# Designing a minibinder for Holliday junction resolvase

Target, Holliday junction resolvase from Burkholderiales: MTLHISVPLKTGNGLNDREQAMARHRRVKSERAAVQWLLNGKPTPAGSVYALMVRVSPSSKGLDKDNLQGSLKAVRDQIATWLGRDDADGKTITWDYGQRPGKKGEWAVEIHLTETAQP

Starting binder: MNLSEEERERYREIFRILREIKRELVREGILSDEEGEWFAAGVILAMAMAGNKSVNELSDLYDKLGEEEEAAQ

Modelled complex:
């Protein structure tokens, strides 16, 4: 099972973004809702999953590892919620992070899910 | 997000209609308050995809224009 979606999200620059708490809460909620809508109704993989999230932004300069992961945290959290997993049954989620420059004004998170092992 | 005054007024009317539909569906008991917010987020996602805008920008505008409407009562 392989799934690819693109979510038009203008992600922040990482864990140290200077946002007011209420602004951060609203941003996280809107990002999670967008991911939820695009995943809603799609079959969830039953086995282990490889999940790659690619941050697309118009800048040619990338984020370092910690900031890249921070900028994608809301997306990752929503994917995890949609999968409905805990680690008790031995099924795993392998998370990977990427980034690429977009065209002028292009912001997105590309999500690639691959079932790596069936139950 | 930088908008012309015409663009901003267009979004204001669209979002006013969206809020009105949401309020009616909640008032009629068709949706809970939480389902109403989820519905609005879905419409905003569709608008972002159709208009080549980010969800973050449109969600932020939706909130700001709603606050302005309340302040004008």

All structures and binding outcomes here are computed predictions rather than measurements.

## Helix 2 and the turn into helix 3

Q: The starting binder is our first template, the best design so far. Its G42, in helix 2, grazes target W37. What does G42W do?

A: It ranks far worse, and no reliable pose emerges. There is probably no room for an indole so near the target.

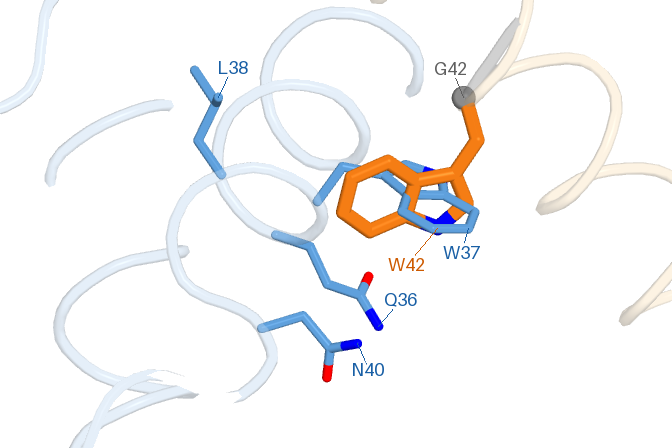
G42W laid onto the earlier design's pose, with the old residue gray, the new one orange, and target Q36, W37, L38 and N40 blue. In every panel, a dashed line is a polar contact in that particular model; some don't hold up in repeat predictions, and the text doesn't count them.

Q: In helix 3, binder N56 rests against target K10 and hydrogen-bonds to its backbone and to target E31. How does N56G fare?

A: Predicted binding is reduced. Glycine only brushes target S30, and binder E57 stops packing against target K10. The asparagine probably helps anchor this region.

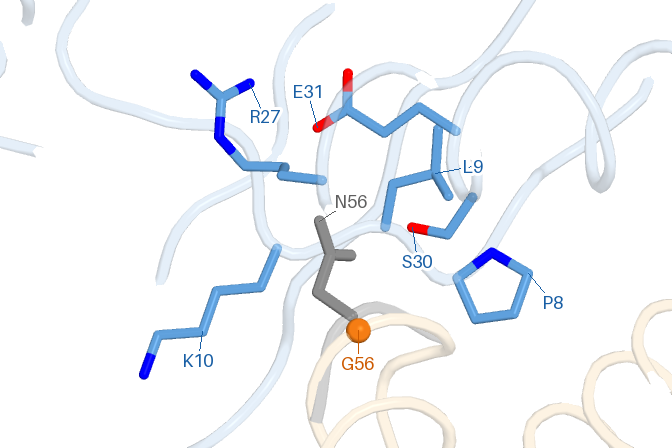
N56G near target K10, S30 and E31.

Q: Binder S54, in the loop, lies against target K10. What about S54A?

A: It is predicted to bind more tightly and becomes the template. Alanine keeps that contact, and binder V55 gains packing on target P8, though contacts with target L38 and R26 are lost. The loop may settle better without the hydroxyl.

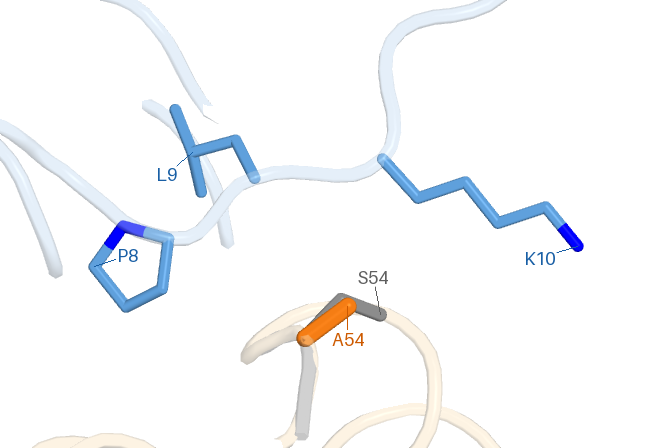
S54A beside target P8, L9 and K10.

Q: Binder L45 nestles among target P8, A34, W37 and L38, while binder G42 skims target W37 and binder A54 meets target K10. What follows from G42Y/L45F/A54I?

A: This round ranks far worse, with no trustworthy pose. All three residues grow, so crowding is plausible, but no single edit can be blamed.

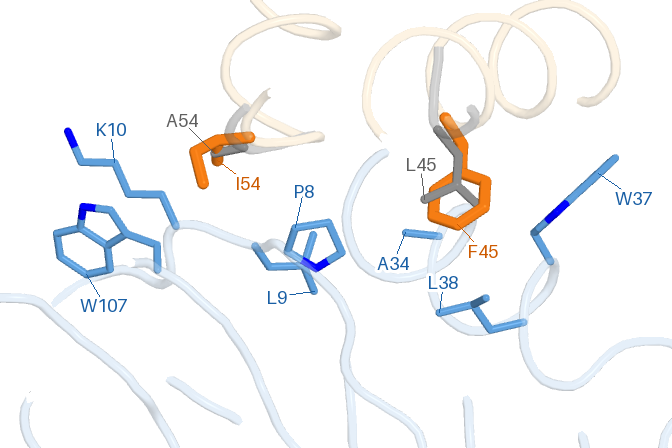
L45F and A54I with target P8, K10, A34, W37 and L38.

## Along the two helices

Q: Binder S59, in helix 3, just reaches target S30. Does S59N matter?

A: Predicted binding is essentially unchanged, and the template stays. A new hydrogen bond to target S30 and restored packing on target L38 may be offset by lost contacts with target A34 and E31.

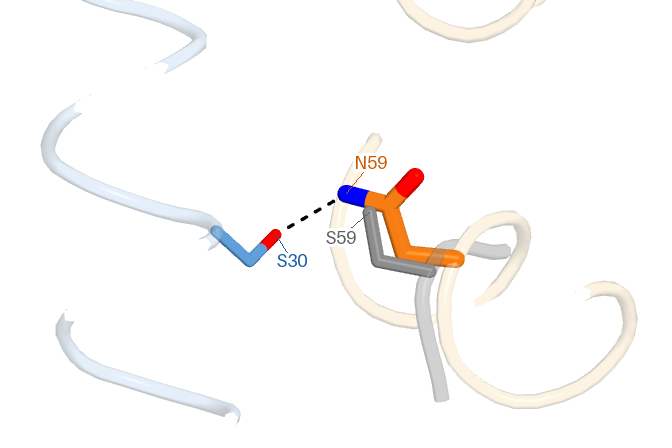
S59N beside target S30.

Q: Back at binder G42, lightly touching target W37, what does G42V bring?

A: It ranks far worse and cannot be placed with confidence. Even valine seems too large, suggesting that helix 2 passes very close to the target.

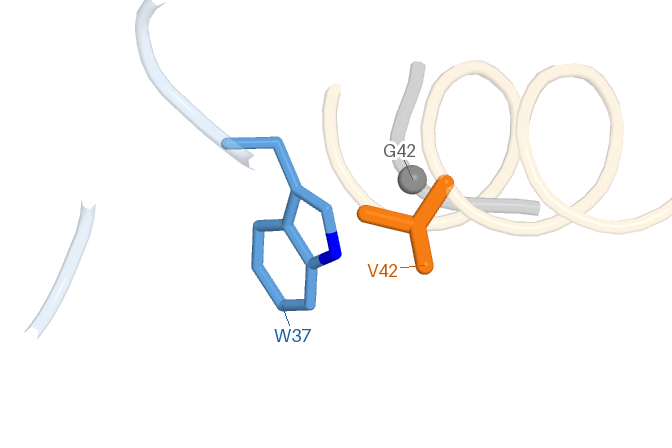
G42V next to target W37.

Q: In helix 2, binder E37 grazes target K29 and binder M49 presses on target P8. Binder D60, in helix 3, has no lasting contact. How does E37Q/M49S/D60E do?

A: Predicted binding is greatly reduced. The glutamine hydrogen-bonds to target K29, but the serine hardly reaches target P8, the new glutamate finds no steady partner, and binder V55 loses target A34. Lost nonpolar packing is a likely cause, though the edits are not separated.

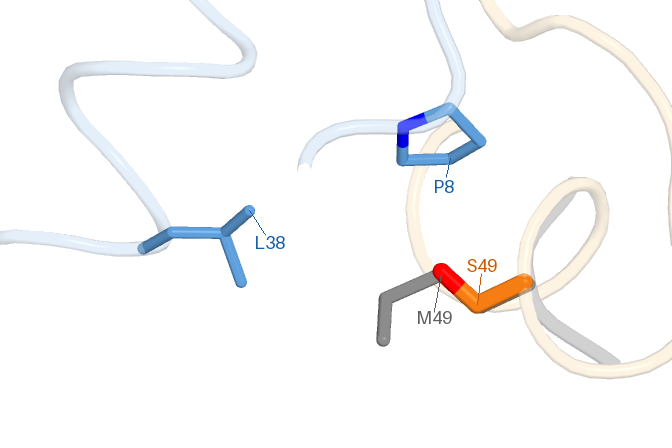
M49S with target P8 and L38.

Q: Binder W38, in helix 2, lies against target Q36 and W37, and its backbone hydrogen-bonds to the latter. What happens with W38T?

A: It is predicted to bind more weakly. Threonine keeps both interactions with target W37 but loses target Q36, probably because it is too short to span them.

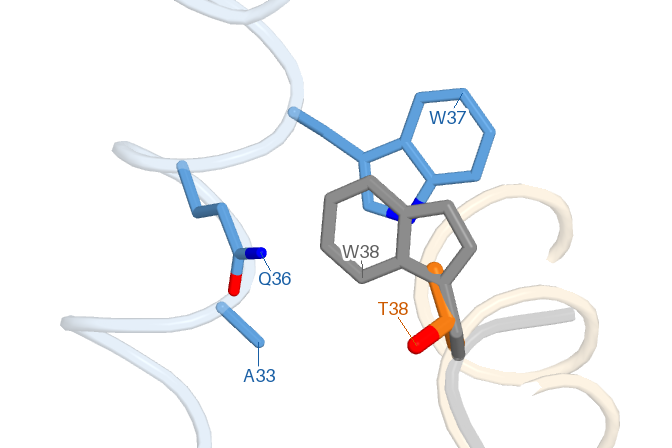
W38T with target A33, Q36 and W37.

Q: And W38R, replacing the same tryptophan against target Q36 and W37?

A: This also ranks worse. Only the backbone hydrogen bond survives, suggesting that a flexible, charged chain is a poor substitute for a broad nonpolar surface.

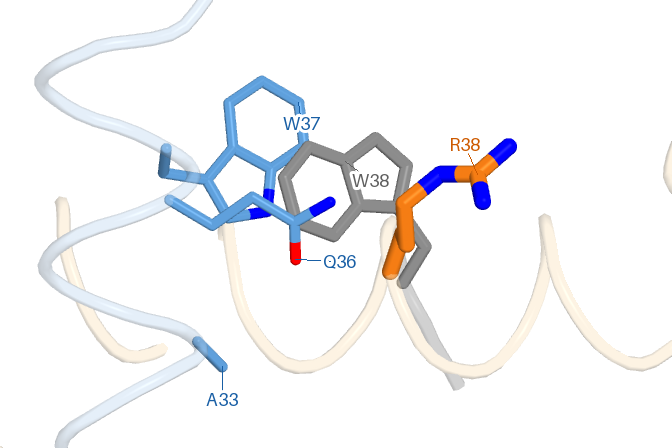
W38R with target A33, Q36 and W37.

## The start of helix 3

Q: Binder V55 shares a backbone hydrogen bond with target P8 and packs against target P8, L9 and A34. What is the effect of V55L?

A: It is predicted to destabilize the complex greatly. Leucine keeps the same contacts, and binder M49 even regains target L38, so the contacts do not explain the result. The extra bulk may strain the fit.

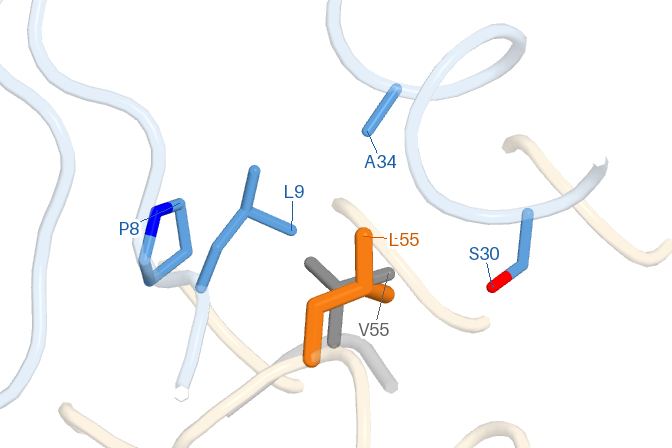
V55L among target P8, L9, S30 and A34.

Q: What of V55L/N56H/D60N? The valine sits on target P8, L9 and A34, the asparagine engages target K10 and E31, and the aspartate has no steady partner.

A: The combination ranks far worse. Leucine now makes only glancing contacts, histidine touches target K10 without either former hydrogen bond, and position 60 stays free. Binder E57 also loses its salt bridge to target K10, so the whole segment may have loosened.

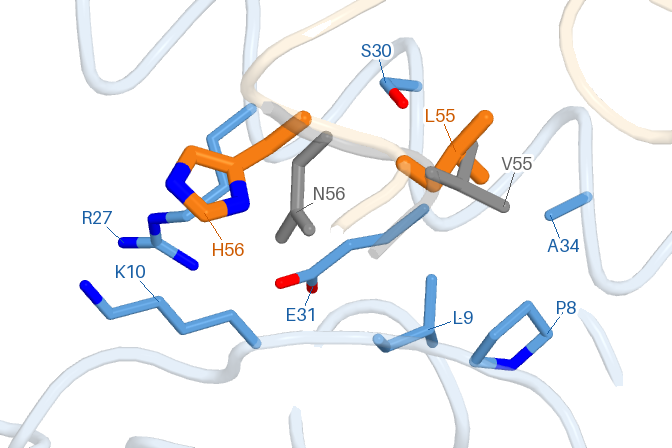
V55L and N56H near target P8, L9, K10, E31 and A34.

Q: Binder N56 packs against target K10, with hydrogen bonds to that residue's backbone and to target E31. Where does N56T lead?

A: Predicted binding is reduced. Threonine keeps the bond to the backbone but packs on target E31 instead of K10, while binder V55 loses packing on target P8 and A34. Its branched shape may disturb that neighbor.

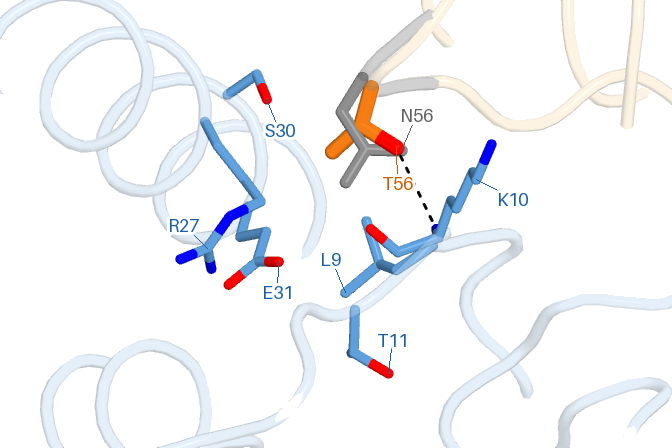
N56T near target L9, K10 and E31.

## Around target P8 and W37

Q: Binder W38 contacts target Q36 and W37, binder M49 target P8, and binder N56 target K10 and E31. How does W38R/M49F/N56Q fare?

A: It ranks far worse, and its pose is uncertain. W38R is computed to be unfavorable alone and may contribute, but the other edits' shares are unknown.

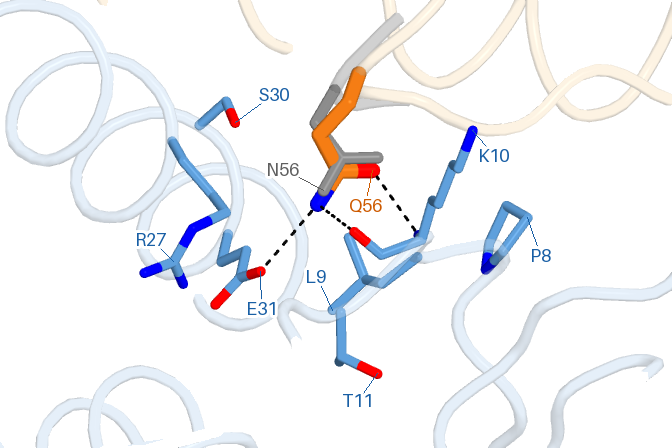
N56Q near target K10, S30 and E31.

Q: Binder L45, in helix 2, is surrounded by target P8, A34, W37 and L38. What does L45Y do?

A: The edit is computed to be highly unfavorable, with no dependable pose. A larger ring with a polar hydroxyl probably suits this nonpolar patch poorly.

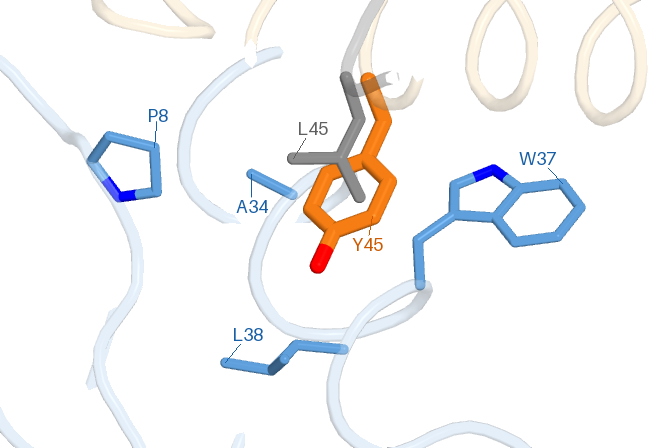
L45Y among target P8, A34, W37 and L38.

Q: What about W38M/M49F/V55A? The old residues respectively touch target Q36 and W37, target P8, and target P8, L9 and A34.

A: Predicted binding is about the same, so the template is kept. Methionine preserves the tryptophan's contacts, phenylalanine adds target L38, and alanine retains only the backbone bond to target P8. Binder N56 gains packing on target E31, while binder K64 nears the like-charged target R26. Gains and losses may cancel.

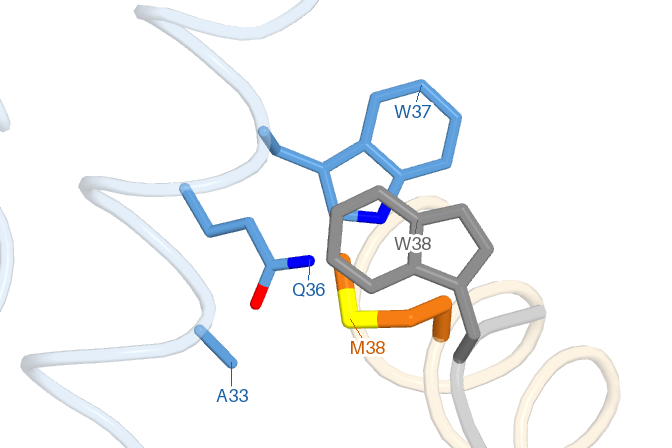
W38M with target A33, Q36 and W37.

Q: Binder V55 fits against target P8, L9 and A34. How does V55I compare?

A: It is predicted to bind much more weakly. Isoleucine keeps the backbone bond but no longer packs on target P8. Binder L45 loses target A34, and binder N56 its bond to target E31. As with leucine, one more carbon may crowd the site.

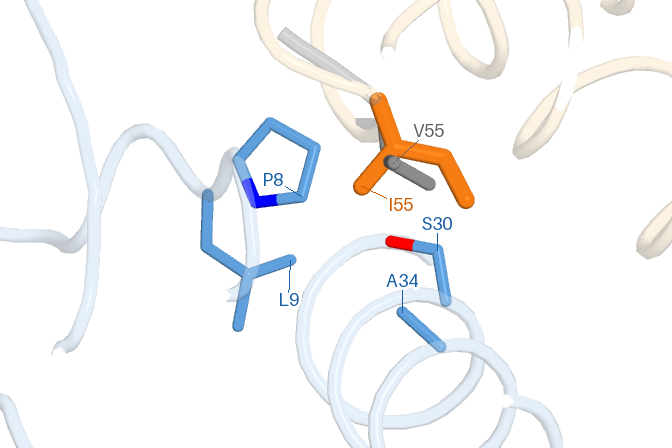
V55I among target P8, L9, S30 and A34.

Q: Binder W38 spans target Q36 and W37. What comes of W38F?

A: Predicted binding is improved, making this the template. Phenylalanine keeps the same contacts, and binder E57 loses packing on target K10, so the contacts offer no clear reason. The smaller ring may cover the surface more comfortably.

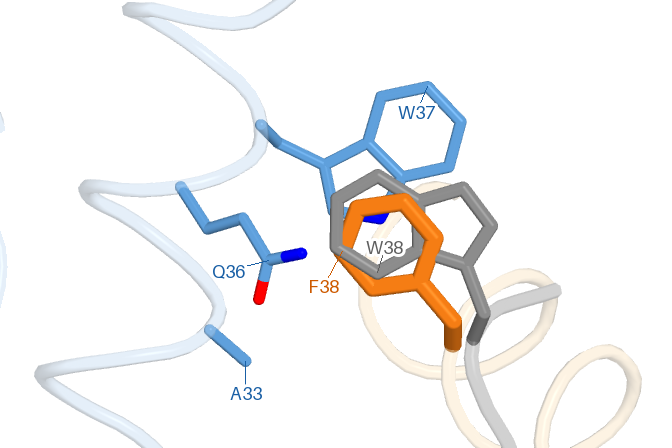
W38F with target A33, Q36 and W37.

Q: In helix 2, binder A41 skims target A33 and W37, and binder G51 has no steady contact. Binder V55 still meets target P8, L9 and A34. What does A41S/G51A/V55A do?

A: It ranks better and is carried forward. Binder S41 hydrogen-bonds to target W37, binder A51 stays free, and binder A55 keeps only its backbone bond. Binder F38, M49 and A54 gain target A33, L38 and L9 respectively, though contacts with target E31 and R26 are lost. Closer seating and a steadier helix are plausible, but no edit can be credited alone.

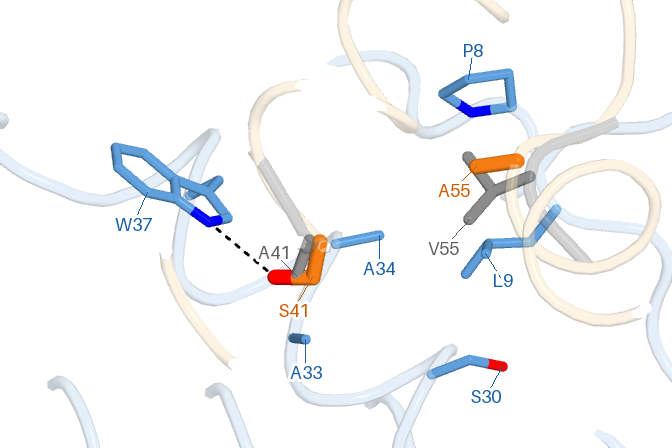
V55A and A41S with target P8, L9, A33, A34 and W37.

## The whole interface

The best design carries W38F/A41S/G51A/S54A/V55A. It ranks far better than the start, and its interface is predicted with confidence.

Final binder: MNLSEEERERYREIFRILREIKRELVREGILSDEEGEFFASGVILAMAMAANKAANELSDLYDKLGEEEEAAQ

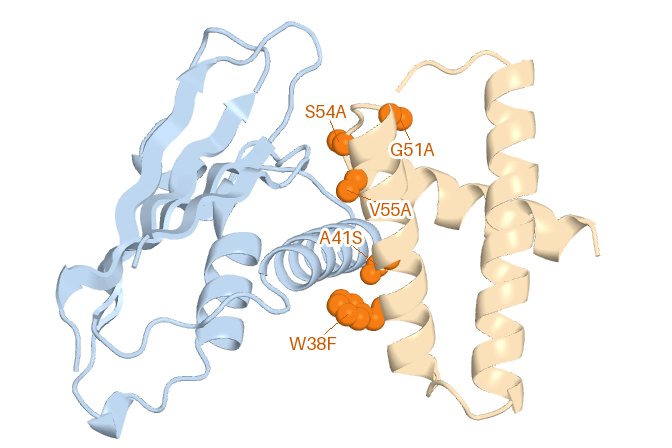
The final complex, with the target pale blue, the binder pale orange, and side chains that differ from the start as orange spheres.

On binder helix 2, the predictions favor nonpolar side chains of fitting size: phenylalanine at 38 over target A33, Q36 and W37, leucine at 45 among target P8, A34, W37 and L38, and methionine at 49 against target P8 and L38. They also favor keeping glycine at 42. Serine at 41 adds a hydrogen bond, though its separate value is untested.

Around the binder's loop, they favor alanine at 54 and a small residue at 55, whose backbone bonds to target P8. Asparagine at 56 holds the backbone of target K10, and glutamate at 57 pairs with that lysine's charge.

They argue against enlarging binder G42, exceeding valine's size at 55, and placing tyrosine at 45, threonine or arginine at 38, or glycine or threonine at 56.